The target was the flagellar protein FliT, from Gammaproteobacteria.

Target sequence: MSKPENHDKSITDQWISWKKILDASQQLVQLAEQKNWSRLERLQQDRDQLIEQFFLAQPHPELISKIQSDIKTICDQDRKIIQMVEKNREQLGAEAQRLKSMKNRIQQYVSTEKS

Starting nanobody, numbered sequentially along the chain: QVQLQESGGGLVQAGGSLRLSCAASGSTFSIRVAGWYRQAPGKEREFVAGILLFVFTKYADSVKGRFTISRDNAKNTVYLQMNSLKPEDTAVYYCAVSNRVSLLMFGGFEELFQYWGQGTQVTVSS

Every structure and every statement about binding here comes from computation, not from experiment.

The first variant, Lys58Ser in the nanobody's CDR2, was predicted to stabilize the complex. Neither the lysine nor the serine made steady contact with FliT, so the contacts do not explain the gain. The nanobody did shift its pose, which suggests an indirect effect. This variant became the working design.

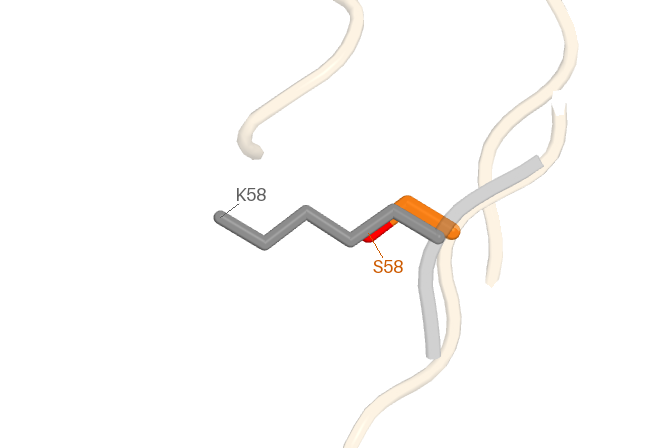
Lys58Ser, with the old side chain in gray and the new one in orange; target residues are blue in the close-ups, but none is near enough to be drawn here. Throughout, dashed lines are the polar contacts of just the one model drawn; the text counts only contacts that most of the models share.

Leu103Phe and Gly107Ile, both in CDR3, were together predicted to stabilize the complex greatly. Leu103 had rested against the target's Ile51, Ile71 and Ile74. Phenylalanine kept all three and also reached FliT's Trp18 and Phe55. Gly107 had only grazed the target's Arg79, whereas isoleucine packed against Cys75, Asp78 and Arg79. The pose shifted, and the nanobody's Phe106 also met Cys75.

Both mutations probably buried more nonpolar surface against FliT's helices, where even charged residues offer carbon atoms to pack against. Their shares of the gain could not be separated, and both joined the working design.

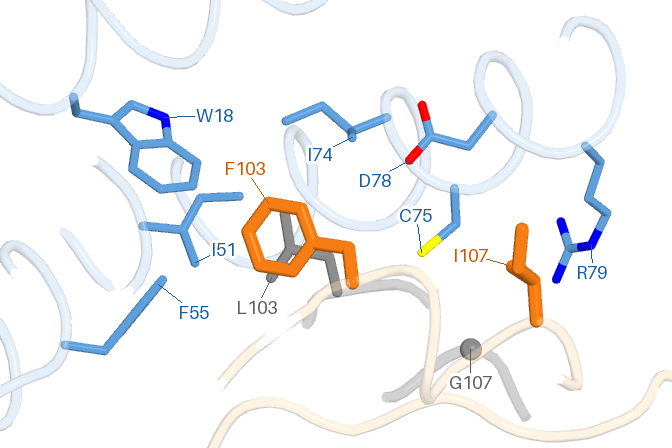
Leu103Phe and Gly107Ile, with the target's Trp18, Ile51, Phe55, Ile74, Cys75, Asp78 and Arg79.

Pairing Arg32Lys in CDR1 with Phe54Asp in CDR2 left predicted stability about the same. Arg32 had formed a salt bridge with the target's Glu52 and leaned on its Leu56. Lysine instead hydrogen-bonded to the backbone of FliT's Phe55 and Leu56, perhaps a fair exchange. Nanobody position 54 only brushed the target's Gln58 with either side chain. Neither mutation was kept.

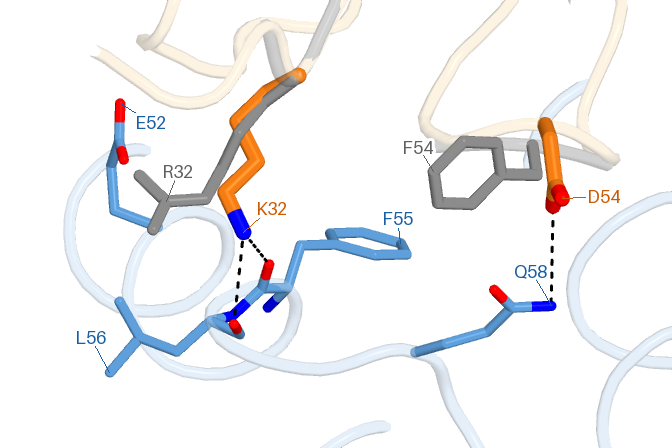
Arg32Lys and Phe54Asp, with the target's Glu52, Phe55, Leu56 and Gln58.

Val55Glu with Thr57Val, both in CDR2, also made little difference to the predicted stability of the complex. The nanobody's Val55 had touched FliT's Gln58 and Ile64, and glutamate retained only Ile64. Position 57 hydrogen-bonded to the target's Gln68 through its own backbone, so the bond survived the loss of threonine's hydroxyl. The working design stayed as it was.

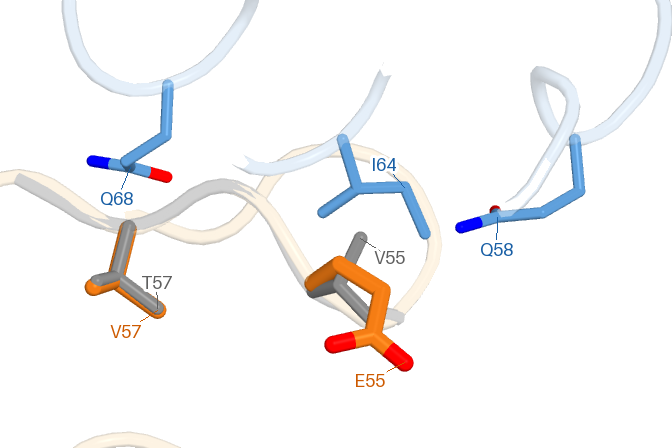
Val55Glu and Thr57Val, with the target's Gln58, Ile64 and Gln68.

Arg100Asp, in CDR3, was predicted to destabilize the complex. The arginine had made only glancing contact with FliT's Glu52, but aspartate put a negative charge next to that negative side chain. Repulsion is the likely cause, since charges act on each other without close packing. Arg100 was retained.

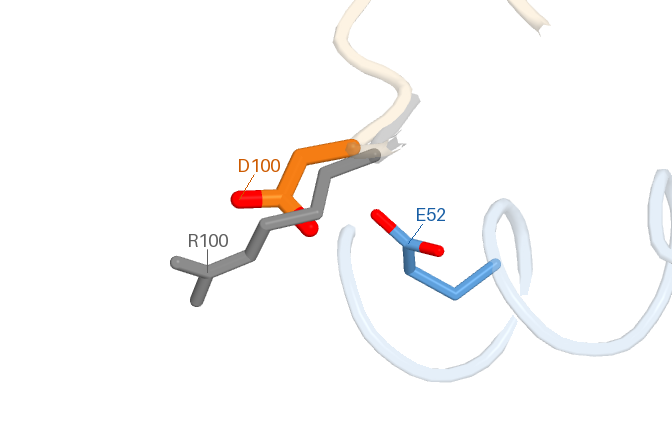
Arg100Asp beside the target's Glu52.

With Val55Ile in CDR2, the complex was predicted to be about as stable as before. Isoleucine lay against the same target residues as valine, Gln58 and Ile64, so its extra carbon apparently found nothing useful to do. The mutation was not adopted.

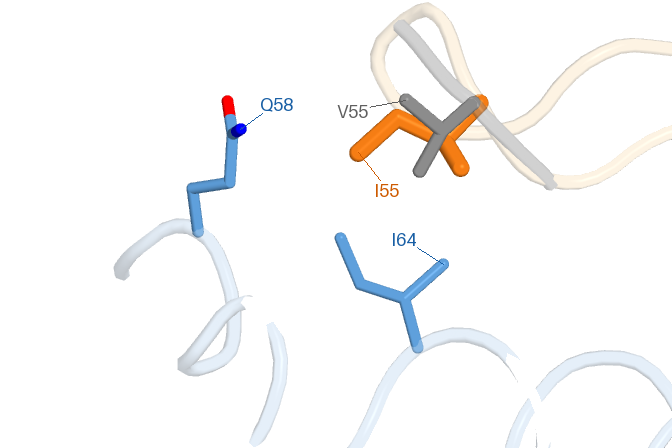
Val55Ile, with the target's Gln58 and Ile64.

The combination of Leu53Ile in CDR2 and Phe109Glu in CDR3 was predicted to destabilize the complex severely. Leu53 had contacted the target's Phe55 and Gln58. Isoleucine held only Phe55, and the nanobody's Val55 lost Gln58 too. At position 109, glutamate still touched FliT's Ile82, but a charged group is a poor substitute for an aromatic ring against a hydrophobic side chain. Either mutation could have been responsible, and both were dropped.

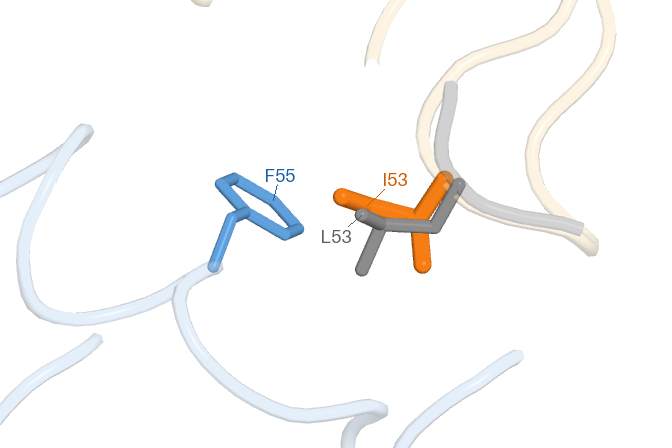
Leu53Ile beside the target's Phe55, with the old binder laid onto the new pose.

A large predicted destabilization followed Val101Pro and Phe109Met, both in CDR3. Val101 had packed against the target's Ile51 and made a backbone hydrogen bond to its Glu52. Proline, which has no backbone NH to donate, lost both interactions and simply rested against Glu52. Methionine at 109 kept FliT's Ile82 and added Val85.

The pose moved as well. The nanobody's Leu104 gained Ile82, but its Leu52 left the target's Phe55, and its Leu53 and Val55 left Gln58. Proline is a plausible culprit, though this pair did not isolate it. The working design was unchanged.

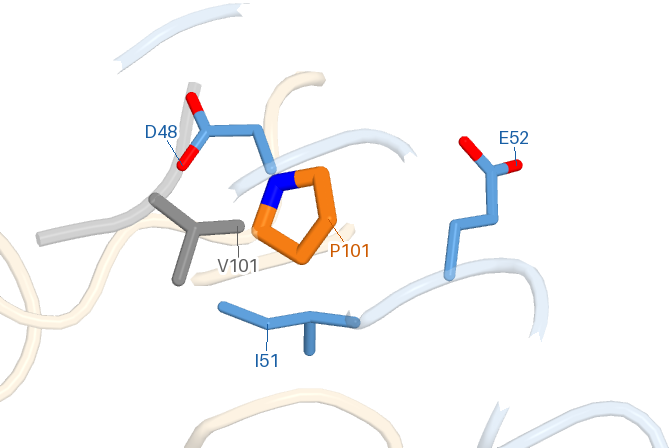
Val101Pro near the target's Asp48, Ile51 and Glu52, with the old binder laid onto the new pose.

Ser102Arg and Phe106Tyr, again in CDR3, were predicted to destabilize the complex sharply. Ser102 had scarcely reached FliT's Asp48, while arginine packed against it and formed salt bridges with both Asp48 and Glu52. Phe106 had contacted the target's Ile71 and Cys75, but tyrosine kept only Ile71, and the nanobody's Val55 lost the target's Gln58. The bulky arginine or the polar hydroxyl may have disturbed the fit. Whatever the salt bridges contributed, it was not enough, and the pair was discarded.

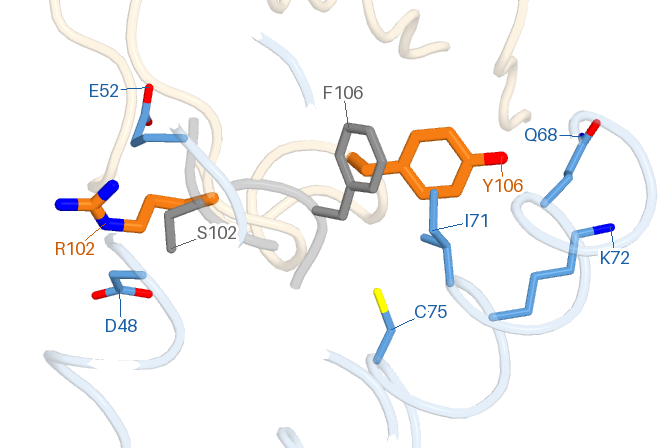
Ser102Arg and Phe106Tyr, with the target's Asp48, Glu52, Gln68, Ile71, Lys72 and Cys75.

On its own, Val101Gln in CDR3 was predicted to destabilize the complex greatly. The variant could not be placed on FliT with confidence, so its contacts are unknown. Valine had sat against the target's Ile51 while its backbone bonded to Glu52, and a longer, polar side chain probably suited that hydrophobic spot badly. The working design kept valine.

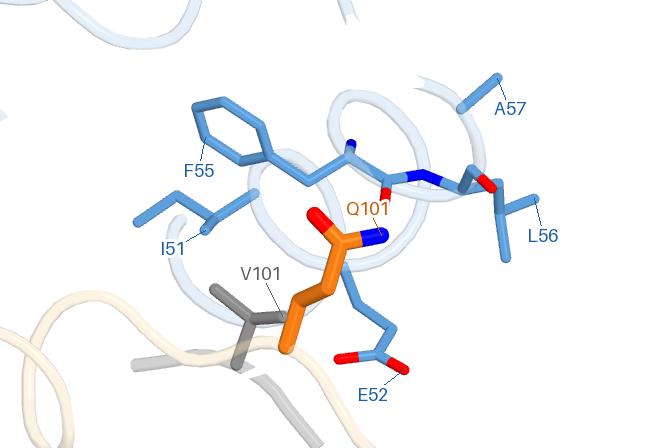
Val101Gln laid onto the earlier design's pose, with the target's Ile51, Glu52, Phe55, Leu56 and Ala57.

Phe56Met in CDR2 together with Ser102Tyr in CDR3 gave a complex predicted to be far less stable. The nanobody's Phe56 had spread across FliT's Phe55, Pro59, Ile64, Ile67, Gln68 and Ile71, of which methionine reached only Gln68 and Ile71. Tyrosine at 102 packed against the target's Asp48, which serine had only skimmed.

In the shifted pose, the nanobody's Phe54 met FliT's Gln58, and its Val55 gained Pro59 and a backbone hydrogen bond to Gln68. However, its Leu53 and Val55 lost Gln58, and Arg32 lost its salt bridge to the target's Glu52. Removing the broad ring at 56 may have been costly, but this variant, like the one carrying Ser102Arg, also put a large residue at 102. Neither mutation was carried forward.

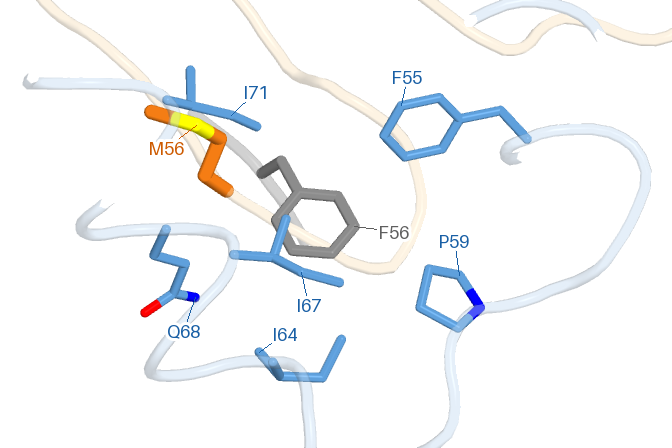
Phe56Met, with the target's Phe55, Pro59, Ile64, Ile67, Gln68 and Ile71.

The single CDR2 mutation Leu52Ala was predicted to destabilize the complex heavily. Leucine had packed against the target's Phe55, and alanine was too short to make any steady contact. The loss spread along the loop: the nanobody's Leu53 came away from FliT's Gln58, and its Val55 from both Gln58 and Ile64. Leu52 therefore seemed to seat CDR2 as well as make its own contact, and it stayed.

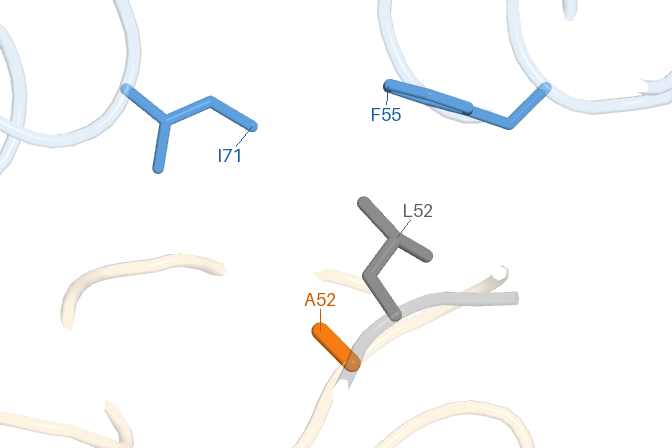
Leu52Ala, with the target's Phe55 and Ile71.

Val101Ile and Phe113Trp, both in CDR3, were predicted to stabilize the complex. Isoleucine preserved valine's contact with the target's Ile51 and its backbone hydrogen bond to Glu52, and added packing against Glu52 and Phe55. Position 113 had no steady contact with FliT before or after.

CDR2 rearranged too. The nanobody's Val55 gained the target's Phe55 and Pro59 and a backbone hydrogen bond to Gln68, while its Leu53 and Val55 gave up Gln58 and its Phe56 left FliT's Phe55. A slightly larger hydrophobic residue filling the space at 101 is the simplest explanation, although an indirect contribution from tryptophan cannot be excluded. This variant became the new working design.

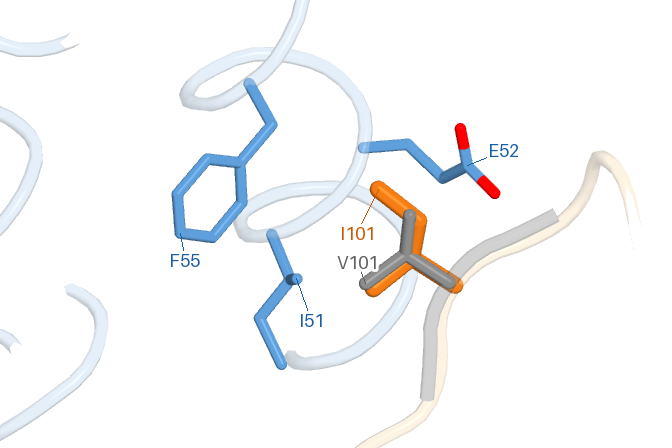
Val101Ile, with the target's Ile51, Glu52 and Phe55.

Predicted stability hardly moved with Val55Leu in CDR2. Leucine kept the contacts with FliT's Phe55 and Ile64 and the backbone bond to Gln68, trading Pro59 for packing against Gln68. The nanobody's Phe106 also regained the target's Cys75. As with glutamate and isoleucine earlier, the position appeared tolerant, and valine remained.

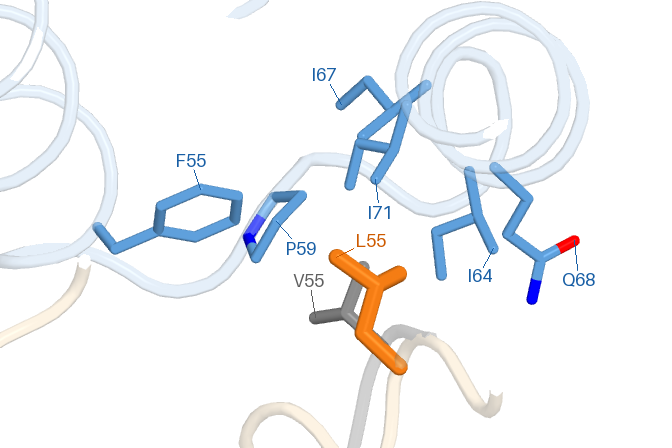
Val55Leu, with the target's Phe55, Pro59, Ile64, Ile67, Gln68 and Ile71.

For Phe103Trp with Leu104Ile in CDR3, the prediction was a strongly destabilized complex. Tryptophan kept all of phenylalanine's partners and added the target's Cys75. Leu104 had packed against FliT's Asp78, whereas isoleucine lost it and only grazed Gln44. In CDR2, Phe56 took up the target's Phe55, Pro59 and Ile64, while Val55 lost Phe55, Pro59 and its bond to Gln68. The larger ring may have been too big for its site, or the branched isoleucine may have fitted poorly. Both mutations were left behind.

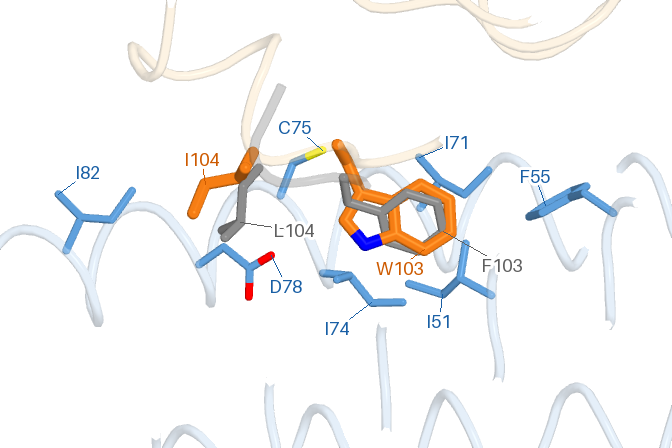
Phe103Trp and Leu104Ile, with the target's Ile51, Phe55, Ile71, Ile74, Cys75, Asp78 and Ile82.

Arg32Phe in CDR1 was predicted neither to stabilize nor to destabilize the complex appreciably. Arginine's salt bridge to the target's Glu52 and hydrogen bond to the backbone of its Phe55 both vanished, and phenylalanine made no steady contact. Meanwhile, the nanobody's Arg100 packed against Glu52 and its Phe106 against FliT's Cys75, which may have compensated. As the lysine variant had suggested, the Arg32 salt bridge seemed dispensable. The mutation was not kept.

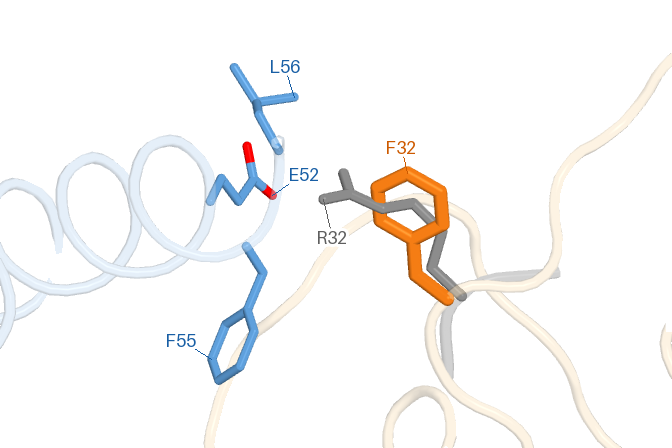
Arg32Phe, with the target's Glu52, Phe55 and Leu56.

The best design overall carried Lys58Ser, Val101Ile, Leu103Phe, Gly107Ile and Phe113Trp. It was predicted to form a far more stable complex than the starting nanobody, with a confidently modelled interface.

Final sequence: QVQLQESGGGLVQAGGSLRLSCAASGSTFSIRVAGWYRQAPGKEREFVAGILLFVFTSYADSVKGRFTISRDNAKNTVYLQMNSLKPEDTAVYYCAVSNRISFLMFIGFEELWQYWGQGTQVTVSS

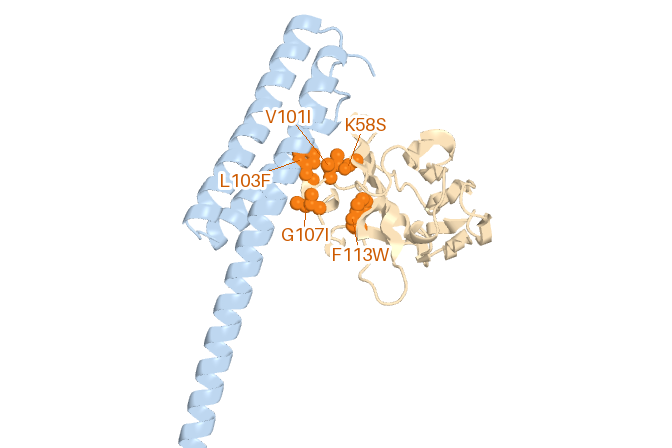
The whole final complex, with the target in pale blue, the nanobody in pale orange and the side chains that differ from the start as orange spheres.

The predictions favored a binder that covers FliT's hydrophobic helical surface with well-fitted nonpolar side chains. In CDR3, that meant isoleucine at 101 against the target's Ile51 and Phe55, with its backbone bonded to Glu52, and phenylalanine at 103 among Trp18, Ile51, Phe55, Ile71 and Ile74. The binder's Leu104, Ile107 and Phe109 extended this cover over FliT's Cys75, Asp78, Arg79 and Ile82. In CDR2, Leu52 against the target's Phe55 had the clearest support, with Leu53 beside it and Phe56 against FliT's Gln68 and Ile71. Near the target's acidic residues, the final model used Arg100 for a salt bridge with Glu52 and the small Ser102 for a hydrogen bond to Asp48. Binder positions 32 and 55 tolerated varied side chains.

The predictions argued against a negative charge at binder position 100, glutamine at 101 and alanine at 52. Less certainly, because they came in pairs, they disfavored proline at 101, bulky residues at 102, tryptophan at 103, isoleucine at 53 or 104, and replacing the phenylalanines at 56, 106 and 109. New contacts, even salt bridges, were no guarantee of a predicted gain when packing was lost elsewhere.